A tyrosine on one of the target's helices is our landmark today, with a hydrophobic patch to one side and a loop rich in polar residues to the other. The target is a phage protein, possibly just one domain of it, and the binder is a nanobody. Every structure here comes from a model, and every effect on binding is predicted from those structures rather than measured.

The target reads: MKYYHVTPVKNMVAIQKDGLKPETFLAENIELARAFAVLYGWSPYALFEVNISSNAVVISDDHNEEYFKALLKTDSAKCYMTFNDIAKENLTLLGVWEFDRP

The starting nanobody reads: QVQLQESGGGLVQAGGSLRLSCAASGTILRQDIMGWYRQAPGKQREWVAGISGEIPDPYADFVKGRFTISRDNAKNTVFLQMNSLKPEDTAVYYCNRLGPLHKPGKIPWGKGTQVTVSS

Numbering runs sequentially along each chain, without an antibody scheme. Our tyrosine is target Y67, initially met by binder I33, W47, P58 and L98. Mutations are always in the binder, and each step builds on the best design so far, which we call the reference.

## Step 1: positions 51 and 98

We begin with I51->L and L98->G. In CDR2, I51 only grazes target Y67. In CDR3, L98 rests against target N64 and Y67 and makes a backbone-to-backbone hydrogen bond with N64.

This variant is predicted to underperform the reference, and the model cannot place it reliably. Glycine removes a contacting side chain and may loosen the loop, though either mutation could be responsible.

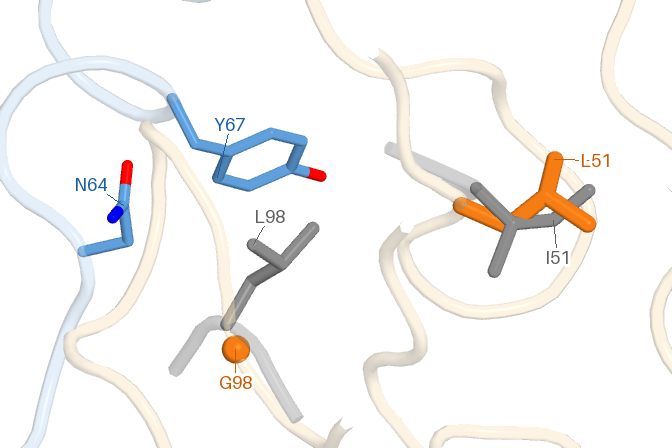
L98->G and I51->L are overlaid on the earlier pose near target N64 and Y67, with old side chains gray, new ones orange and target residues blue. Throughout, dashed lines are the polar contacts of just the one model drawn; a bond that most other predictions lack is treated as absent in the text.

## Step 2: position 54

Next comes E54->D in CDR2, where the glutamate just brushes target R101.

With aspartate in place, the binder plausibly binds worse in the model, and no dependable pose emerges. The charge is the same and the reach shorter, but so faint a contact hardly explains the result.

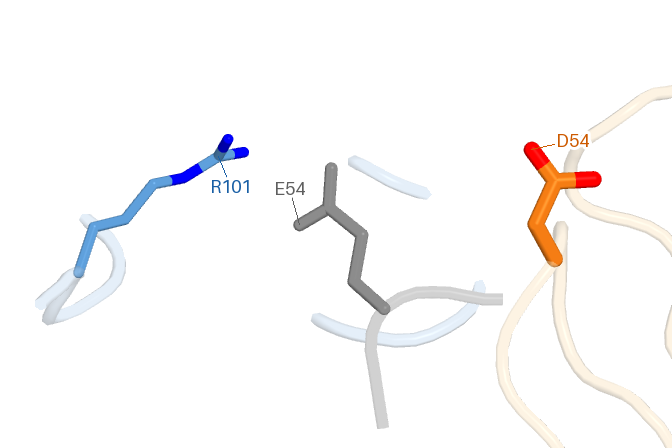
E54->D is overlaid on the earlier pose beside target R101.

## Step 3: position 100

Now take P100->M. This CDR3 proline nestles against target F25, F36, D62 and H63, and its backbone hydrogen-bonds to Y40.

Honestly, the prediction looks like a step backward, with the docking left uncertain. Proline's ring restrains the backbone, and a flexible methionine probably cannot hold that shape.

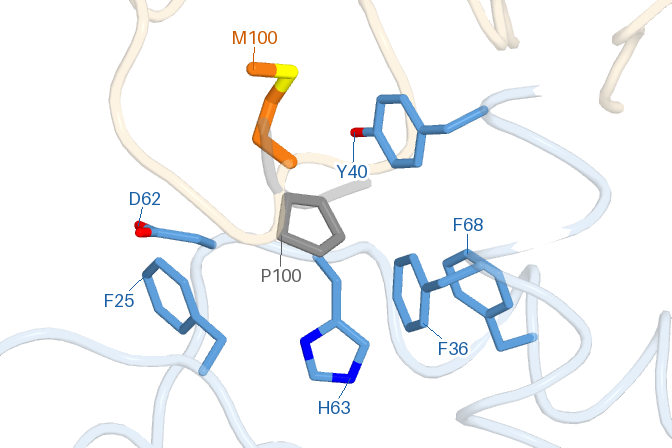
P100->M is shown with target F25, F36, Y40, D62, H63 and F68.

## Step 4: positions 54, 59 and 98

Here we combine E54->L, Y59->I and L98->H. E54 skims target R101, Y59 in CDR2 skims A70, and L98 has its contacts with N64 and Y67.

The variant's predicted binding far outperforms the reference, so all three mutations carry forward.

L54 now lies against target V38, L39 and L71, H98 meets D62, H63 and N64, and I59 makes no consistent contact. Binder R30 gains hydrogen bonds to the backbone of target V38 and L39, and binder I33 reaches F68. Binder W47, I55 and P100 lose touch with N64, L71 and F25, respectively. Leucine plausibly suits the hydrophobic patch and histidine the polar loop, but we cannot divide the credit.

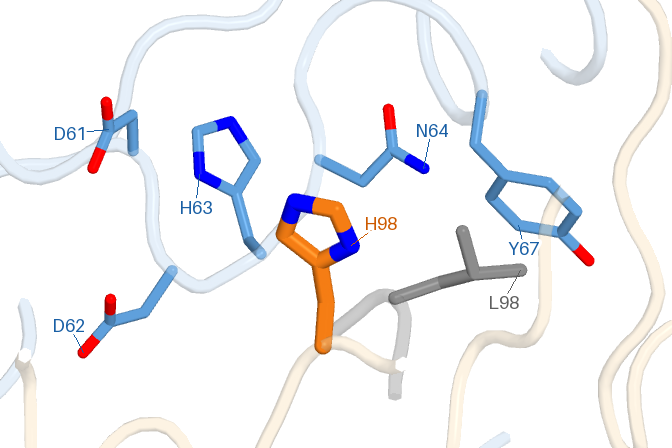
L98->H is shown with target D61, D62, H63, N64 and Y67.

## Step 5: positions 31 and 102

Our next pair is Q31->H and H102->S. In CDR1, Q31 leans on target L39 and Y40, while H102 in CDR3 has no lasting contact in the reference.

With these in place, the binder is expected to bind better, and this becomes the reference.

H31 keeps the glutamine's partners, and S102 lightly touches target F25 and D62. Binder P100 gains contact with F36 and L39, and binder L101 with W42. Perhaps the ring fits better, or the small serine lets CDR3 settle; the pair leaves that open.

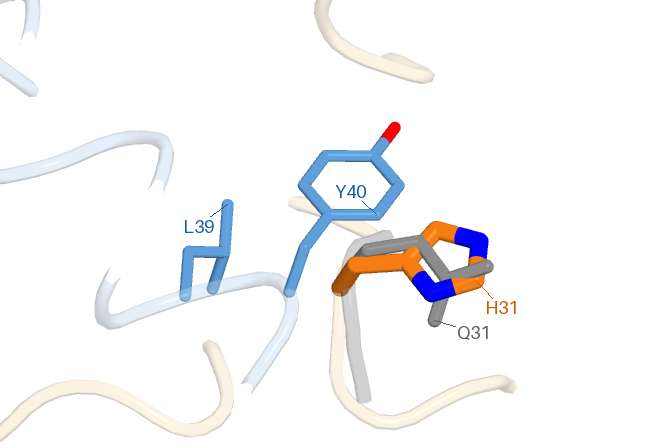
Q31->H is shown with target L39 and Y40.

## Step 6: position 31

We try H31->F, replacing the histidine that lies against target L39 and Y40.

This mutant looks like a large step backward in the model, which finds no convincing placement. Glutamine and histidine both offer polar groups, so this spot may need some polarity, or may lack room for a larger ring.

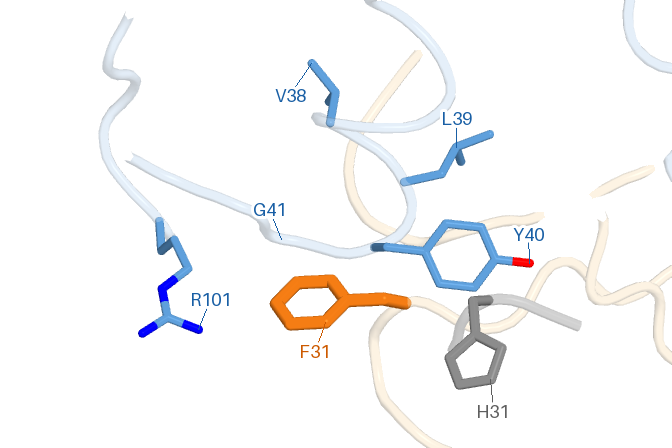
H31->F is shown with target V38, L39, Y40, G41 and R101.

## Step 7: positions 30, 52 and 98

Now we make R30->K, S52->D and H98->R. R30 in CDR1 hydrogen-bonds to the backbone of target V38 and L39, and sits near the like-charged target R101. S52 in CDR2 hydrogen-bonds to Y67. H98 contacts D62, H63 and N64 and hydrogen-bonds to the backbone of D61.

Predicted binding falls far below the reference, without a trustworthy pose. Lysine may not reproduce arginine's hydrogen bonds, and the other mutations put full charges at close contacts. Any of them could be the cause.

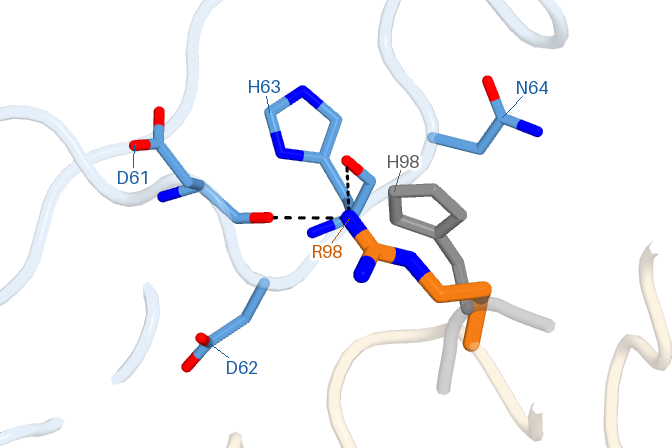
H98->R is shown with target D61, D62, H63 and N64.

## Step 8: position 105

Consider G105->K, at a CDR3 glycine in glancing contact with target D62.

With lysine here, the modelled binder plausibly binds worse. Despite the nearby acid, K105 finds no steady partner, and binder H98 loses contact with target H63. The loop may depend on glycine's flexibility.

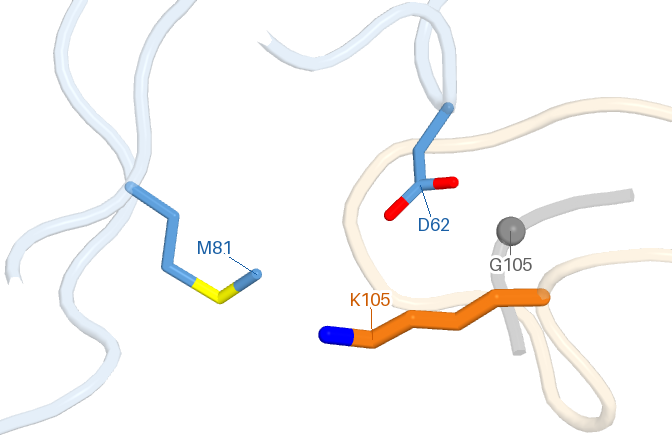
G105->K is shown with target D62 and M81.

## Step 9: position 52

With S52->N, we change only the serine that hydrogen-bonds to target Y67.

The prediction looks like a major setback. N52 loses that bond and lies against target L39 instead. Binder L54 shifts from V38 to target P102, and binder I55 gains L39 while I33 loses it. Binder R30 also gives up its bond to V38. The larger amide seems to push the neighbouring contacts out of register.

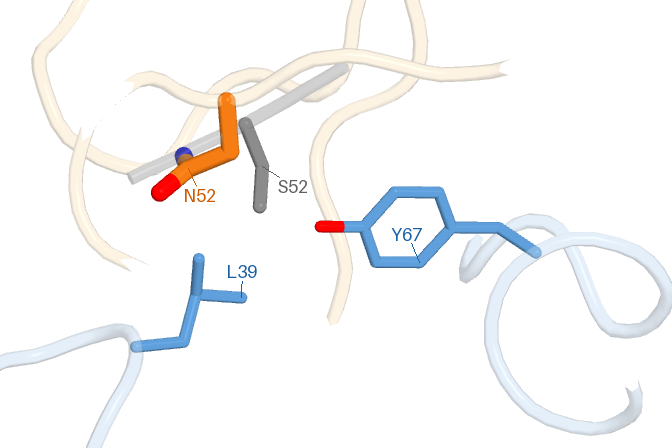
S52->N is shown with target L39 and Y67.

## Step 10: positions 31, 52 and 56

This step brings H31->L, S52->V and P56->L. H31 meets target L39 and Y40, S52 bonds to Y67, and P56 in CDR2 grazes Y67 and L71.

The variant is computed to underperform the reference by a wide margin, and its position is unresolved. Valine cannot make serine's side-chain hydrogen bond, but losing the histidine or proline could matter too.

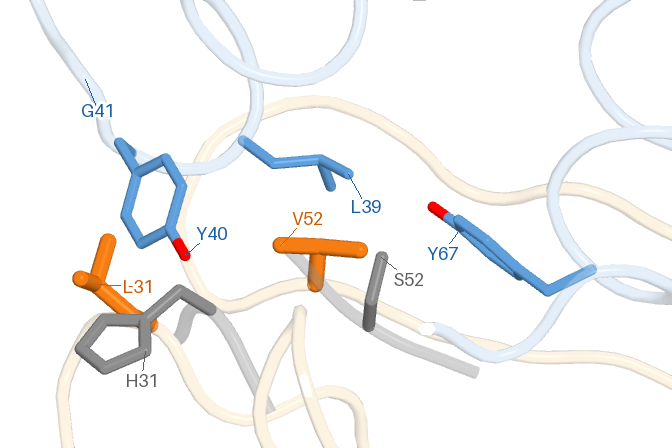
H31->L and S52->V are shown with target L39, Y40, G41 and Y67.

## Step 11: position 99

Next is G99->I in CDR3, where glycine makes a backbone-to-backbone hydrogen bond with target D62.

With isoleucine in place, the binder is predicted to bind better, and we adopt it as the reference. The bond survives, and the backbone of binder L101 adds another to D62. The new side chain has no evident target partner, so its branched shape may help by steadying the loop.

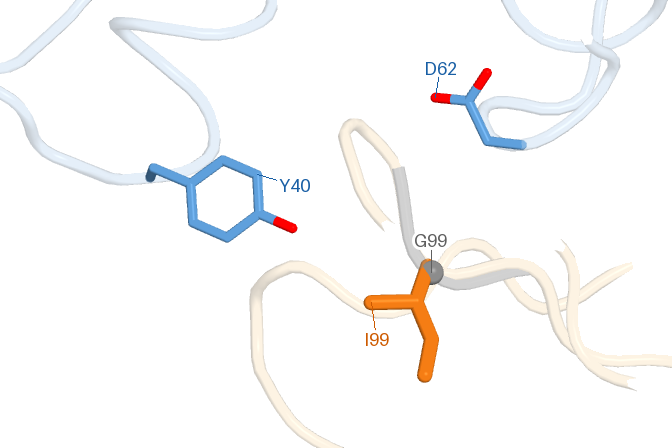
G99->I is shown with target Y40 and D62.

## Step 12: position 98

We turn to H98->S, where histidine lies along target D62, H63 and N64.

Honestly, this one looks far worse in the prediction, and no settled pose appears. Serine is polar but probably too small to cover this stretch of the target.

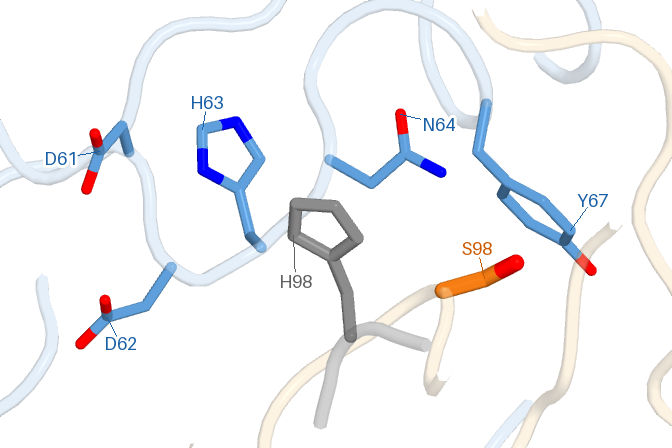
H98->S is shown with target D61, D62, H63, N64 and Y67.

## Step 13: positions 30, 50 and 52

Here come R30->G, G50->E and S52->G. R30 bonds to the backbone of target V38 and L39, G50 in CDR2 skirts Y67, and S52 bonds to that tyrosine.

Modelled binding trails the reference badly, and the complex is poorly defined. The glycines remove hydrogen-bonding side chains, while glutamate may crowd Y67. These effects cannot be separated.

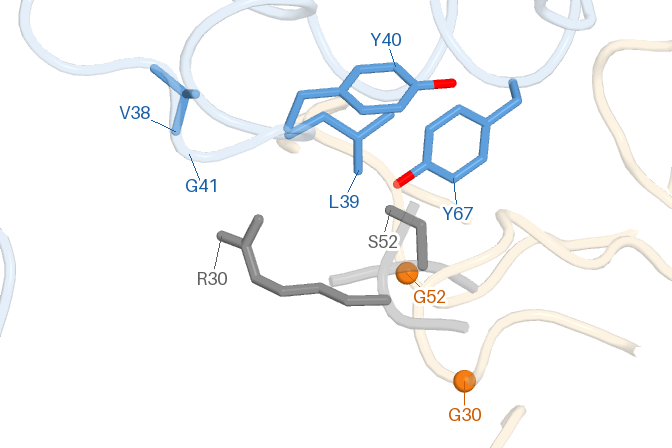
R30->G and S52->G are overlaid on the earlier pose near target V38, L39, Y40, G41 and Y67.

## Step 14: positions 100 and 104

Now we change CDR3 with P100->I and P104->R. P100 contacts target F36, L39 and H63 and bonds to Y40 through its backbone, while P104 rests on D62.

With both in place, the binder is expected to bind much worse, and it has no reliable docking. As with methionine at 100, lost rigidity is a reasonable suspect, though either proline could account for it.

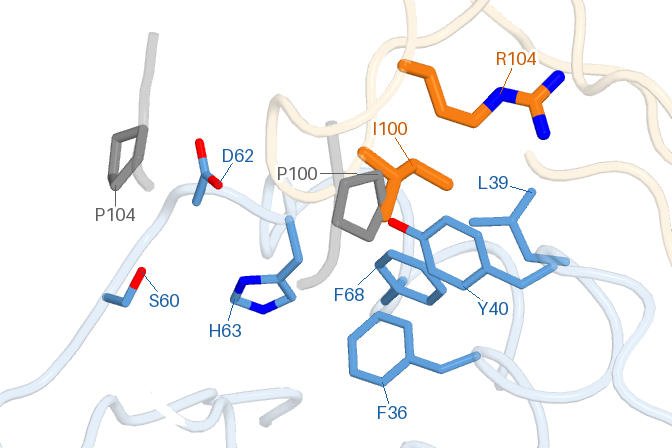
P100->I and P104->R are shown with target F36, L39, Y40, S60, D62, H63 and F68.

## Step 15: positions 58 and 103

Take P58->A with K103->P. In CDR2, P58 covers target Y67, A70 and L71. In CDR3, K103 forms a salt bridge with target E23.

The computed result looks like a big step backward. A58 keeps Y67 and A70 but misses L71, and P103 touches F25 with no salt bridge. Binder L54 trades L71 for target P102, binder I55 picks up L39 and L71, and binder R30 loses its bond to V38. Both the lost charge pair and the rearranged patch may contribute.

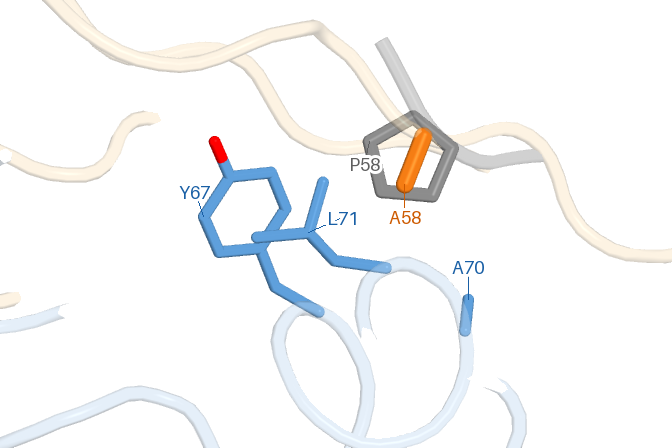
P58->A is shown with target Y67, A70 and L71.

## Step 16: positions 54 and 98

We make L54->A and H98->V. L54 fits against target V38, L39, F68 and L71, and H98 against D62, H63 and N64.

This variant is predicted to underperform the reference severely, and the model cannot seat it with confidence. Alanine probably leaves the hydrophobic patch underfilled, and valine offers the polar loop less reach and no polarity. Neither is tested alone.

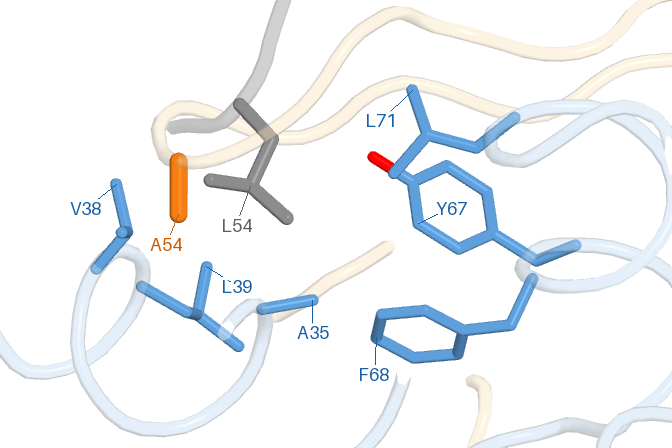
L54->A is overlaid on the earlier pose near target A35, V38, L39, Y67, F68 and L71.

## What this target wants

The best design is the reference from step 11, carrying Q31->H, E54->L, Y59->I, L98->H, G99->I and H102->S. It has a confidently modelled interface and is predicted to bind far better than the start.

Its sequence is: QVQLQESGGGLVQAGGSLRLSCAASGTILRHDIMGWYRQAPGKQREWVAGISGLIPDPIADFVKGRFTISRDNAKNTVFLQMNSLKPEDTAVYYCNRHIPLSKPGKIPWGKGTQVTVSS

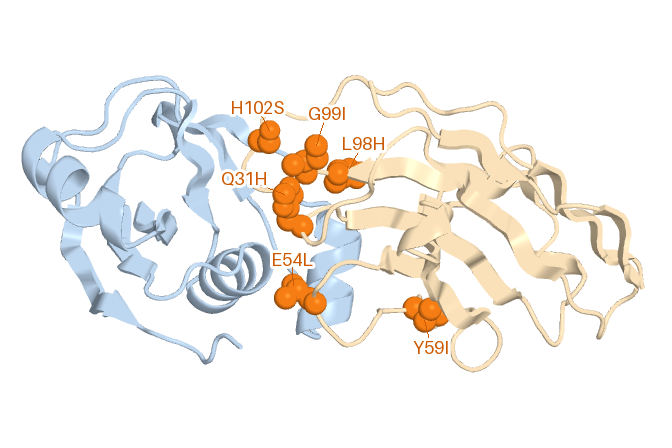
The final complex shows the target in pale blue and the binder in pale orange, with side chains that differ from the start as orange spheres.

Along the target's helices, the predictions favor hydrophobic cover from binder I33, W47, L54 and P58, spanning V38, L39, Y67, F68, A70 and L71. They pair this with well-placed polar groups: a small serine at 52 for target Y67, arginine at 30 for the backbone of V38 and L39, and histidine at 31 beside Y40.

At the target's polar loop, they favor histidine at binder 98, with framework Y37 hydrogen-bonding to N64, and a CDR3 shaped to offer backbone bonds to D62 and Y40. That CDR3 holds isoleucine at 99 and proline at 100, sets L101 among target F25, F36, Y40 and W42, and presents K103 to E23. The support for R30, L54, P58 and K103 rests on contacts and combined mutations, so it is less direct.

The predictions argue against phenylalanine at binder 31, asparagine at 52, aspartate at 54, a small side chain at 98, replacing proline at 100, and lysine at 105. Above all, they favor side chains that fill the surface while preserving its hydrogen bonds.